Reshaping a nanobody against LuxU

An isoleucine on one helix of the bacterial phosphorelay protein LuxU sat in the middle of the site, where side chains from all the CDRs of the starting nanobody converged. Around it lay a mostly helical surface that mixed aliphatic and aromatic residues with serines and glutamates.

The target sequence was: MDLLNKNKIDTLASEIGQENVPVLLGIFLSELASYEETLRGQEHGDSEYLKEVSHALKSSAASFGADKLCAKAIEIDSMVKLGLDMDVVAEHDDLQRLLKETRERYERLQPSSEA

The starting nanobody was: EVQLVESGGGVVQPGGSLRLSCAASGFTFSRYMMYWYRQAAGIERELIASISSNGIANYVDSVKGRFTISRDNSENTMYLQMNSLRAEDTGLYYCAKNPRELGFNIFGLRGEGLVWGQGTLVTVSS

Backbone model:
């Protein structure tokens, strides 16, 4: 399971046009960074925000080929929808770490990230 | 009711500057990603800049380095500082609100599902 699935990025590029990928990548990275910042600022993991972020990530992570992040988001979203007990602190920490790893991997795709 | 009111447009010479404002009401402004789009005559609206709820900005290449998007969450206002203006920057400038607090529809690049202001006209002419 990949942090970055190149085949899905190639599919996205063919659907929206190669020239539009950079701006959408920038927006995706901004969303990941925003989620990271909010999760970092919360003590003991606000389960409501964790639910909201996990739901929001399912489609964008899938479209960009962030398969690990997508799988985690689906897992959390499913536990919420089924009313299952989850270790909110552990899930918060796992998601926060994976958001950072995913963002750092996708930043390497940006042309000016080495400045 | 959600309202977005753009202002600050006008006529300016090439190389000049303008600062646009978007006054927002009817929602919790600080929680939403916001956008600037522009529309030249006979062309579809195009995204030019976005700003996340915590202030992270993104720009299309044609404005990068010349335009600066910013927000003041205490005043419920988004700004676009436009420097080094060119004739091709002429158009109607719209602010837009993301429909939800979280998430971005990747296929919404053309603005599908966004909430729009009425626009403010920018004319760059000598």
């Amino acid at each position: 399971m990949d942090l970055l699935n190149k085949n899905k990025i190639d599919t996205l590029a063919s659907e929206i046009g190669q020239e539009n990928v950079p701006v959408l990548l920038g927006i995706f990275l901004s969303e990941l960074a925003s989620y990271e910042e909010t999760l970092r600022g919360q003590e003991h993991g606000d389960s409501e925000y964790l639910k909201e972020v996990s739901h929001a990530l399912k489609s964008s992570a899938a479209s960009f080929g962030a398969d690990k992040l997508c799988a985690k988001a689906i897992e959390i979203d499913s536990m919420v929808k089924l009313g299952l007990d989850m270790d909110v602190v552990a899930e918060h920490d796992d998601l926060q770490r994976l958001l950072k790893e995913t963002r750092e991997r996708y930043e390497r795709l940006q042309p000016s990230s080495e400045a | 009711e959600v309202q977005l009111v753009e202002s600050g447009g006008g006529v300016v010479q090439p190389g000049g500057s303008l600062r646009l404002s978007c006054a927002a009401s009817g929602f919790t402004f600080s929680r939403y990603m916001m956008y600037w789009y522009r529309q030249a005559a006979g062309i579809e609206r195009e995204l030019i800049a976005s700003i996340s709820s915590n202030g992270i900005a993104n720009y299309v290449d044609s404005v990068k380095g010349r335009f600066t998007i910013s927000r003041d969450n205490s005043e419920n206002t988004m700004y676009l500082q436009m420097n080094s203006l060119r004739a091709e920057d002429t158009g109607l400038y719209y602010c837009a609100k993301n429909p939800r607090e979280l998430g971005f529809n990747i296929f919404g690049l053309r603005g599908e599902g966004l909430v729009w202001g009425q626009g403010t006209l920018v004319t760059v002419s000598s």

Every structure and outcome here was predicted in silico, and none was measured. Residues are numbered sequentially along each chain, without an antibody numbering scheme.

That isoleucine, Ile27, met the binder's Met33, Ser50 and Phe104. Nearby, CDR2 residues Ile56 and Asn58 covered target Gly26 and Ser30. CDR3 stretched across the site, with Leu102 against target Tyr35, Tyr49, Glu52 and Val53, Ile106 against Leu12, Ser60, Ser63 and Phe64, Phe107 against Glu15 and Ile16, and Leu109 against Asn20 and Leu24.

The first step, R110Y in CDR3, was predicted to strengthen binding. The arginine had no lasting contact with LuxU, whereas the tyrosine lay against target Asn20 and Leu24, taking over those contacts from binder Leu109. An aromatic ring probably covered this partly hydrophobic patch better than a flexible, charged chain could. This design became the running best.

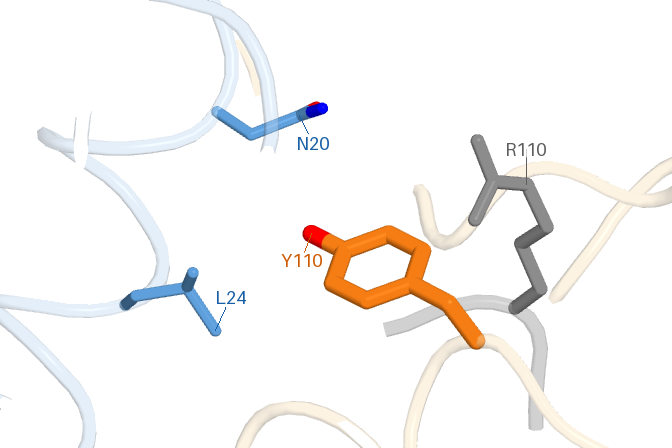
R110Y beside target Asn20 and Leu24, with the old side chain in gray, the new one in orange and target residues in blue. In every panel, a dashed line is a polar contact in that particular model; the description keeps to bonds found in a majority of the models.

G108V, in the same loop, was predicted to stabilize the complex and was carried forward. Glycine had made no stable contact, and valine only grazed target Leu24 and Ile27. Around it, binder Leu109 regained Asn20, while Ile106 lost Ser63 and Phe64 and Phe107 loosened its hold on Glu15. These contacts hardly explained the gain, though replacing glycine may have usefully restricted the loop.

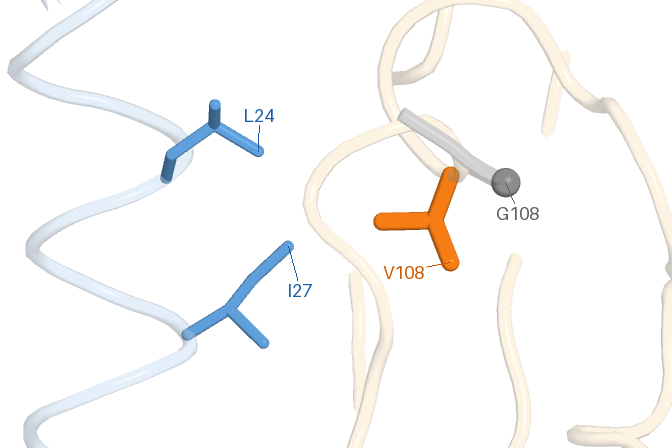
G108V near target Leu24 and Ile27, with the old binder laid onto the new pose.

G113N, farther along CDR3, left predicted binding about the same. Neither glycine nor asparagine engaged the target, so the added amide apparently had nothing to work with. The running best kept its glycine.

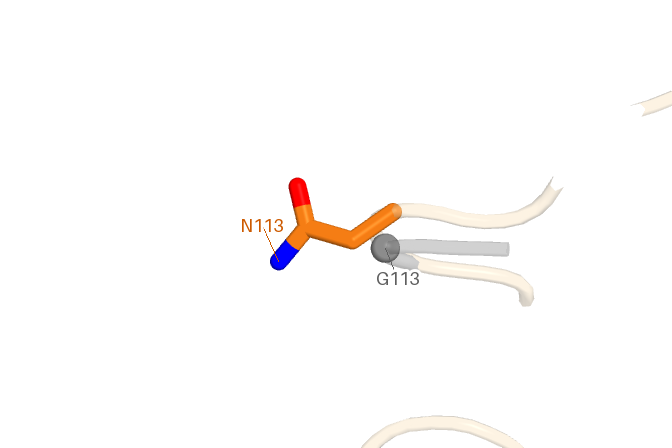
G113N, with no target residue close enough to be drawn.

The CDR3 swap L102G was predicted to destabilize the complex severely. Leucine had nestled among target Tyr35, Tyr49, Glu52 and Val53, while glycine merely brushed Tyr35 and Ala56. Removing the side chain presumably left the tyrosine rings and the valine without a hydrophobic partner, and it may also have slackened the loop. Leu102 stayed.

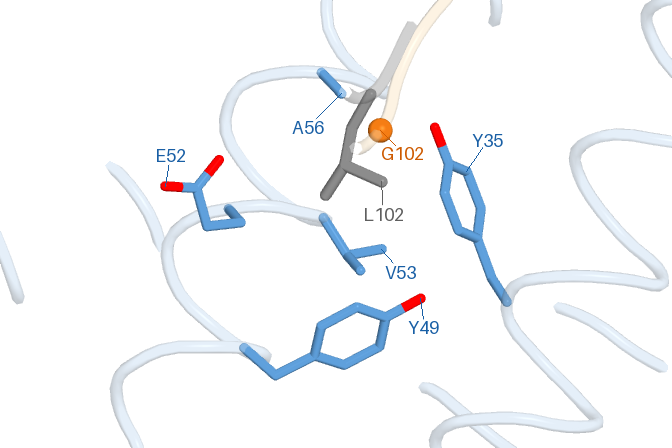
L102G among target Tyr35, Tyr49, Glu52, Val53 and Ala56.

With V108L, the predicted stability of the complex was essentially unchanged. Leucine rested properly on target Ile27, where valine had only skimmed Leu24 and Ile27, but the fuller contact brought no clear benefit. Either aliphatic residue seemed to serve, which fitted the idea that the earlier gain came from replacing glycine more than from reaching the target. Valine was retained.

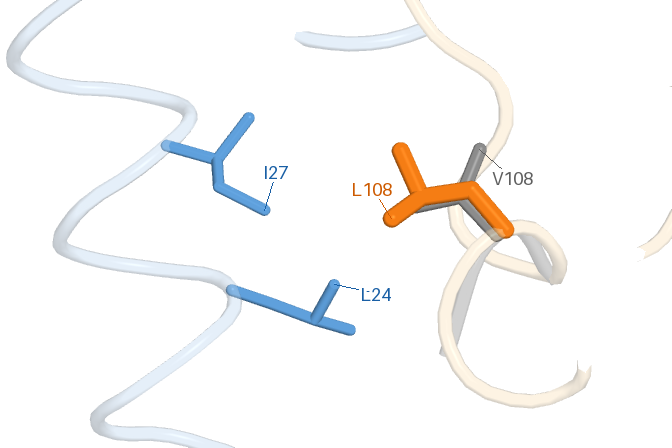
V108L beside target Leu24 and Ile27.

I106S, in the middle of CDR3, was predicted to weaken binding. In the running best, the isoleucine lay against target Leu12 and Leu24, whereas serine made only glancing contact with Ile16 and Leu24. A short hydroxyl side chain was probably a poor cover for these aliphatic residues, and the swap was dropped.

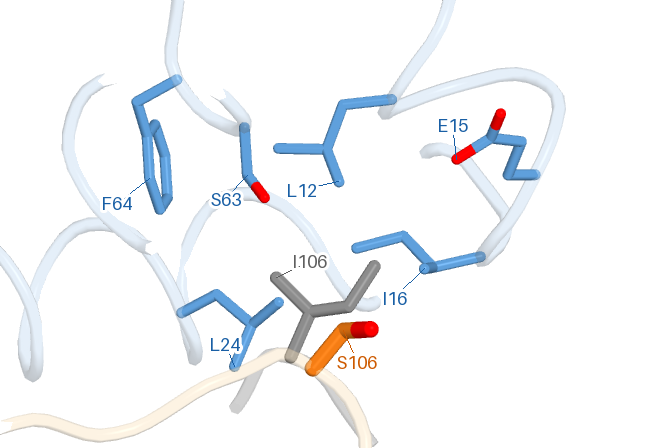
I106S with target Leu12, Glu15, Ile16, Leu24, Ser63 and Phe64.

The next step combined Y32S+E101G+I106T+Y110G and was predicted to destabilize the complex. Binder position 32, in CDR1, had no persistent contact either way. Gly101 removed a negative charge near target Glu52, and Thr106 preserved the contacts with Leu12 and Leu24. Gly110 gave up the tyrosine's contact, by then just a light touch on Ile16, and binder Leu102 lost Tyr49. The new glycines may have made CDR3 too mobile, but no swap could be blamed individually, and none was kept.

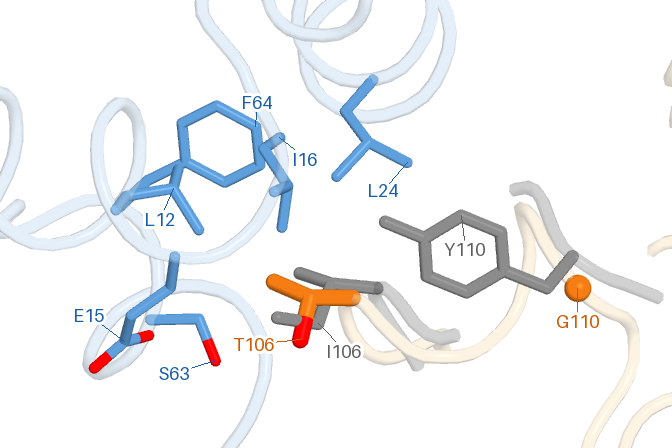
I106T+Y110G with target Leu12, Glu15, Ile16, Leu24, Ser63 and Phe64.

For N58R+R100M+L102I+L109I, the prediction was weaker binding. In CDR2, Arg58 stayed against target Gly26 and added hydrogen bonds to its backbone and to Ser30, while position 100 remained unengaged. Ile102 kept the leucine's partners and added Ala56, and Ile109 added Val23 to Asn20 and Leu24. Elsewhere, binder Tyr110 settled on Ile16 and hydrogen-bonded to its backbone, and Ile106 traded Leu24 for Ser63. The interface looked richer, so the contacts did not explain the loss. The running best stood.

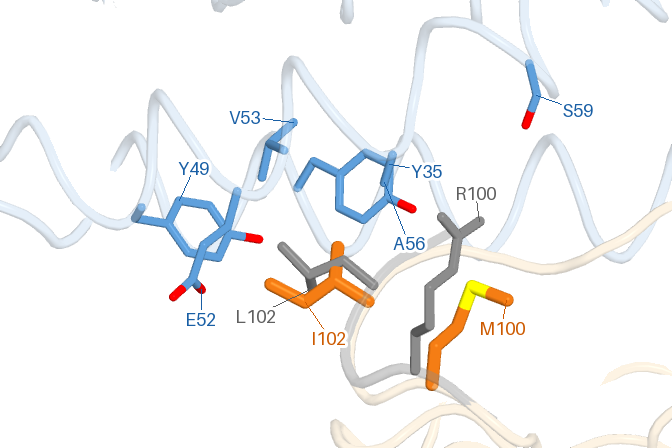
L102I+R100M with target Tyr35, Tyr49, Glu52, Val53, Ala56 and Ser59.

N98R+E101A+I106V+L109N, all within CDR3, was predicted to weaken binding greatly. Arg98 formed a salt bridge with target Glu31 from a previously idle position, and Ala101 removed the like charge near Glu52. Val106 kept Leu12 and met Ser63 and Phe64 in place of Leu24, while binder Phe107 gained Ile16. Asn109, however, only grazed Ile16 and Asn20, where leucine had covered Asn20 and Leu24. Lost hydrophobic cover on Leu24 may have outweighed the better charge pairing, although the swaps were not tested separately. All were discarded.

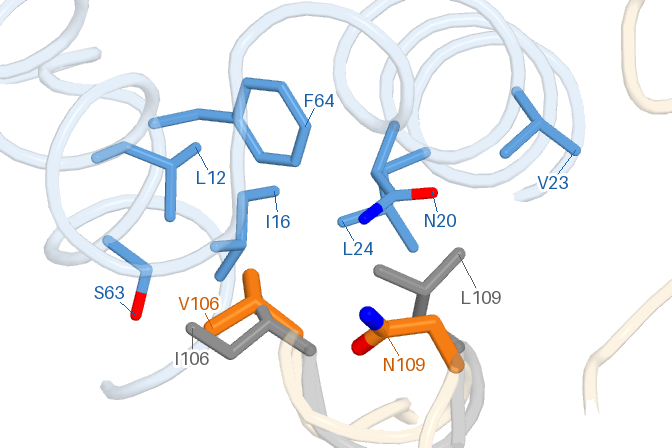
I106V+L109N with target Leu12, Ile16, Asn20, Val23, Leu24, Ser63 and Phe64.

Another CDR3 set, E101D+I106T+V108S+G113N, was predicted to destabilize the complex sharply. Asp101 made a backbone hydrogen bond to target His55, but Thr106 scarcely reached Leu12 and Ser63, Ser108 lost the valine's light contacts, and Asn113 made none. Binder Met33 and Ser52 picked up target Ser30. More tellingly, the unedited Leu102 came away from target Tyr35, Tyr49 and Glu52. Together the swaps seemed to have shifted the loop and unseated the side chain whose removal had already proved so costly. The set was rejected.

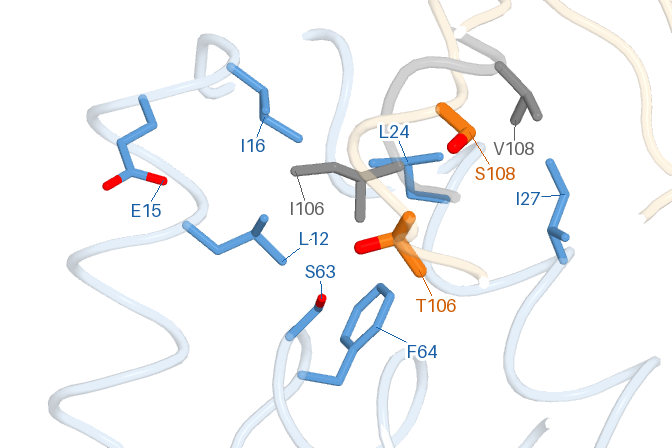
I106T+V108S with target Leu12, Glu15, Ile16, Leu24, Ile27, Ser63 and Phe64.

S50F+I56S+N58I+L109Y, mostly in CDR2, was predicted to weaken binding. Phe50 met target Ile27 as serine had, and Ile58 spread from Gly26 onto Val23 and Ile27, while binder Met33 lost Ile27. Ser56 only brushed Ser30, where isoleucine had lain across Ser30 and Ala33. In CDR3, Tyr109 kept Asn20 and Leu24, Ile106 gained Ser63 and Phe64, and Tyr110 hydrogen-bonded to the backbone of Glu15. Poorer packing by binder positions 33 and 56 was a plausible but unproven cause, and the running best was unchanged.

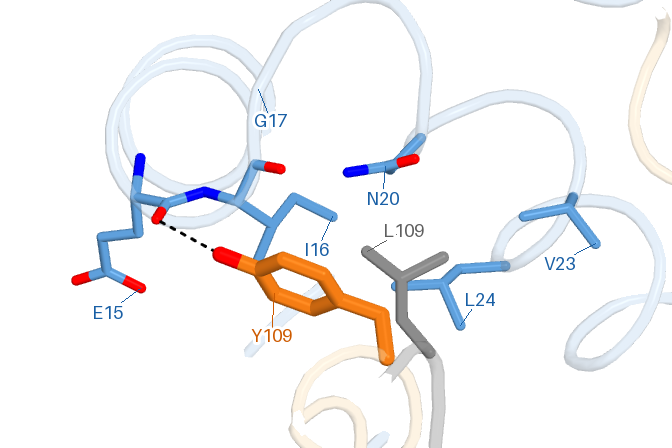
L109Y with target Glu15, Ile16, Gly17, Asn20, Val23 and Leu24.

Y35Q, at the binder's own Tyr35 in CDR1, was predicted to destabilize the complex. The ring had just reached target Ile27, and glutamine made no lasting contact. So small a contact was a thin explanation, and the tyrosine may also have supported neighbouring binder side chains. It was left in place.

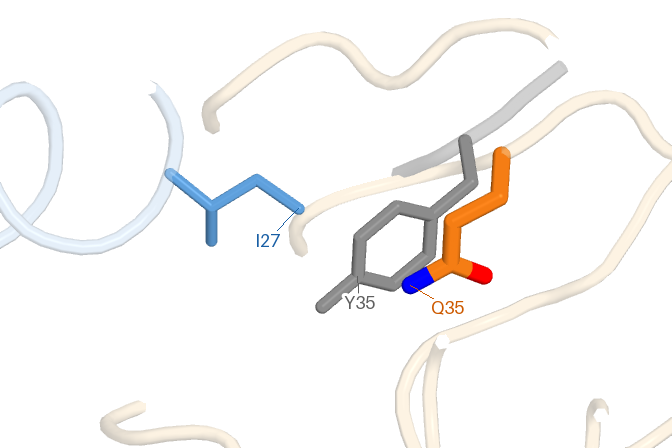
The binder swap Y35Q near target Ile27.

Back in CDR3, I106F gave weaker predicted binding. Phenylalanine kept target Leu12 and Leu24 and extended to Ser63 and Phe64, while binder Leu109 gained Val23 and Ser50 lost Ile27. The bulkier ring may have reached farther at the expense of the fit elsewhere. Since serine had also done worse, the position appeared to suit a medium-sized side chain with some hydrophobic surface, and isoleucine remained.

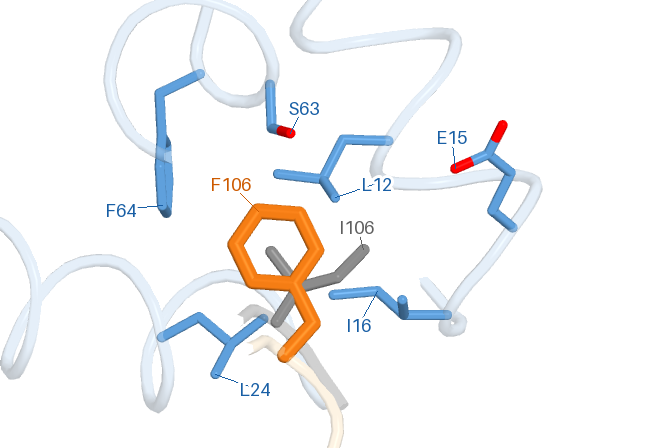
I106F with target Leu12, Glu15, Ile16, Leu24, Ser63 and Phe64.

M33R+E101G+I106T+G113N made no appreciable difference to predicted binding. In CDR1, Arg33 kept the methionine's contact with target Ile27, hydrogen-bonded to Ser30, and lay against Glu31 in a salt bridge. Gly101 removed the acid near target Glu52, which now paired with binder Arg31. On the other hand, Thr106 held Leu24 but lost Leu12, and binder Ser50 lost Ile27. Asn113 again had no partner. Better electrostatics may have offset poorer packing, and the set was not adopted.

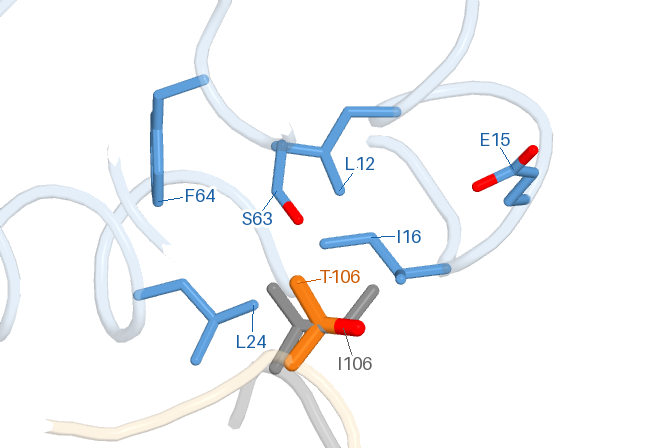
I106T with target Leu12, Glu15, Ile16, Leu24, Ser63 and Phe64.

S50W+A57S+F107H+L109P, split between CDR2 and CDR3, was predicted to strengthen binding. Where serine had met only target Ile27, Trp50 covered Gly26 as well and hydrogen-bonded to Ser30, while binder Asn58 lost Gly26. Position 57 stayed out of contact. His107 lightly touched Ile16 instead of Glu15, and Pro109 kept Asn20 and Leu24. Around them, binder Phe104 gained Leu24, Ile106 moved from Leu24 to Ile16, and Tyr110 hydrogen-bonded to the Ile16 backbone. Proline may have fixed the loop in a favorable shape, but its effect was not isolated. The whole set entered the running best.

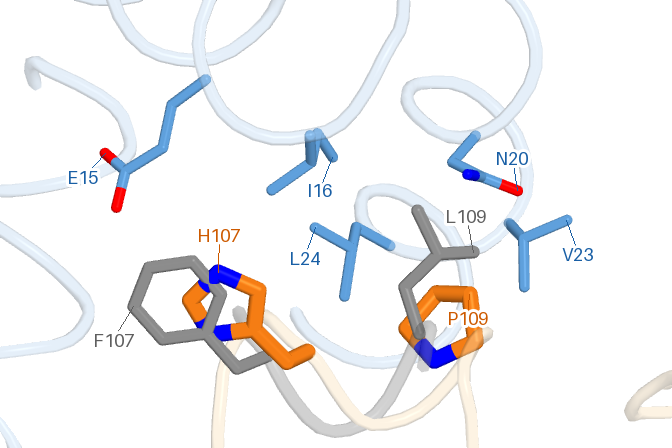
L109P+F107H with target Glu15, Ile16, Asn20, Val23 and Leu24.

The reversal W50S left the complex about as stable in prediction. Serine kept target Ile27 but gave up Gly26 and the hydrogen bond to Ser30. Binder Asn58 returned to Gly26 and bonded to its backbone, and Asn54 exchanged its hydrogen bonds with Ser34 and Thr38 for bonding to Glu37. CDR2 thus seemed to have comparable alternative ways of sitting on this helix, and the preceding gain probably owed more to some part of A57S+F107H+L109P than to the tryptophan. The running best kept Trp50.

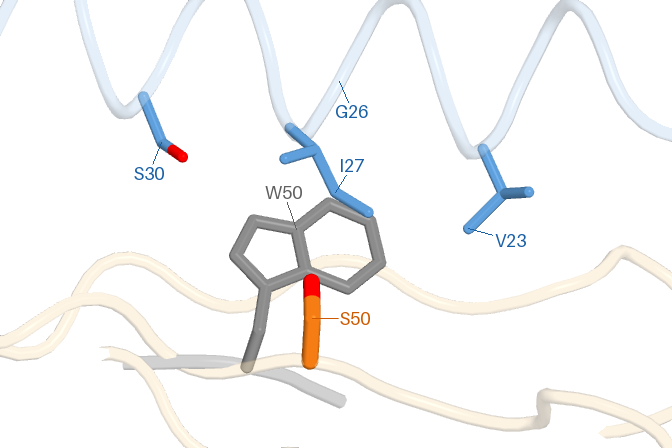
W50S with target Val23, Gly26, Ile27 and Ser30.

The best design overall carried S50W+A57S+F107H+G108V+L109P+R110Y. It was predicted to bind far more strongly than the starting nanobody, and its interface was modelled with confidence.

Its sequence was: EVQLVESGGGVVQPGGSLRLSCAASGFTFSRYMMYWYRQAAGIERELIAWISSNGISNYVDSVKGRFTISRDNSENTMYLQMNSLRAEDTGLYYCAKNPRELGFNIHVPYGEGLVWGQGTLVTVSS

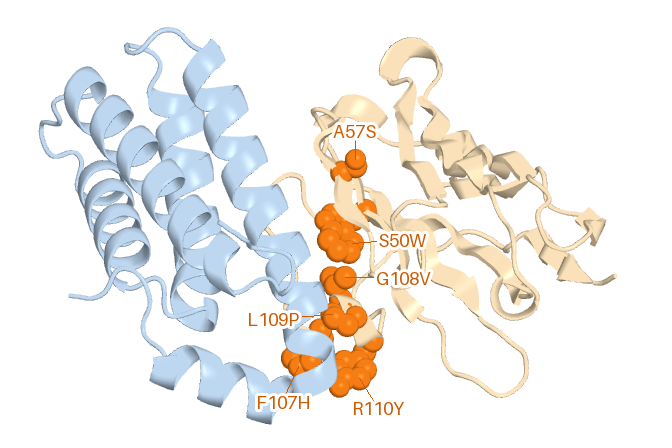
The whole final complex, with the target in pale blue, the binder in pale orange and the side chains that differ from the start as orange spheres.

Against LuxU, the predictions favored a largely hydrophobic CDR3 laid across the helices. The clearest requirement was an aliphatic side chain at binder position 102, with leucine seated among target Tyr35, Tyr49, Glu52 and Val53. Position 106, by target Leu12 and Ile16, did better with isoleucine than with serine or phenylalanine. Position 108 preferred valine or leucine to glycine beside Ile27, and position 110 preferred tyrosine to arginine near Ile16 and Asn20. Proline fitted at 109 against Asn20 and Leu24. Binder Phe104 was never varied, but it ended up centrally placed against Leu24, Ile27, Phe28, Glu31 and Ser60.

Outside CDR3, the predictions favored keeping the binder's Tyr35 and accepted either serine or tryptophan at position 50, with Asn54 and Ile56 lining the target helix from Ser30 to Thr38. They argued against trimming hydrophobic contact residues to glycine or small polar side chains, and against loop changes that pulled Leu102 from its seat. Designs with new salt bridges did not come out ahead, and a busier interface was no guarantee of stronger predicted binding.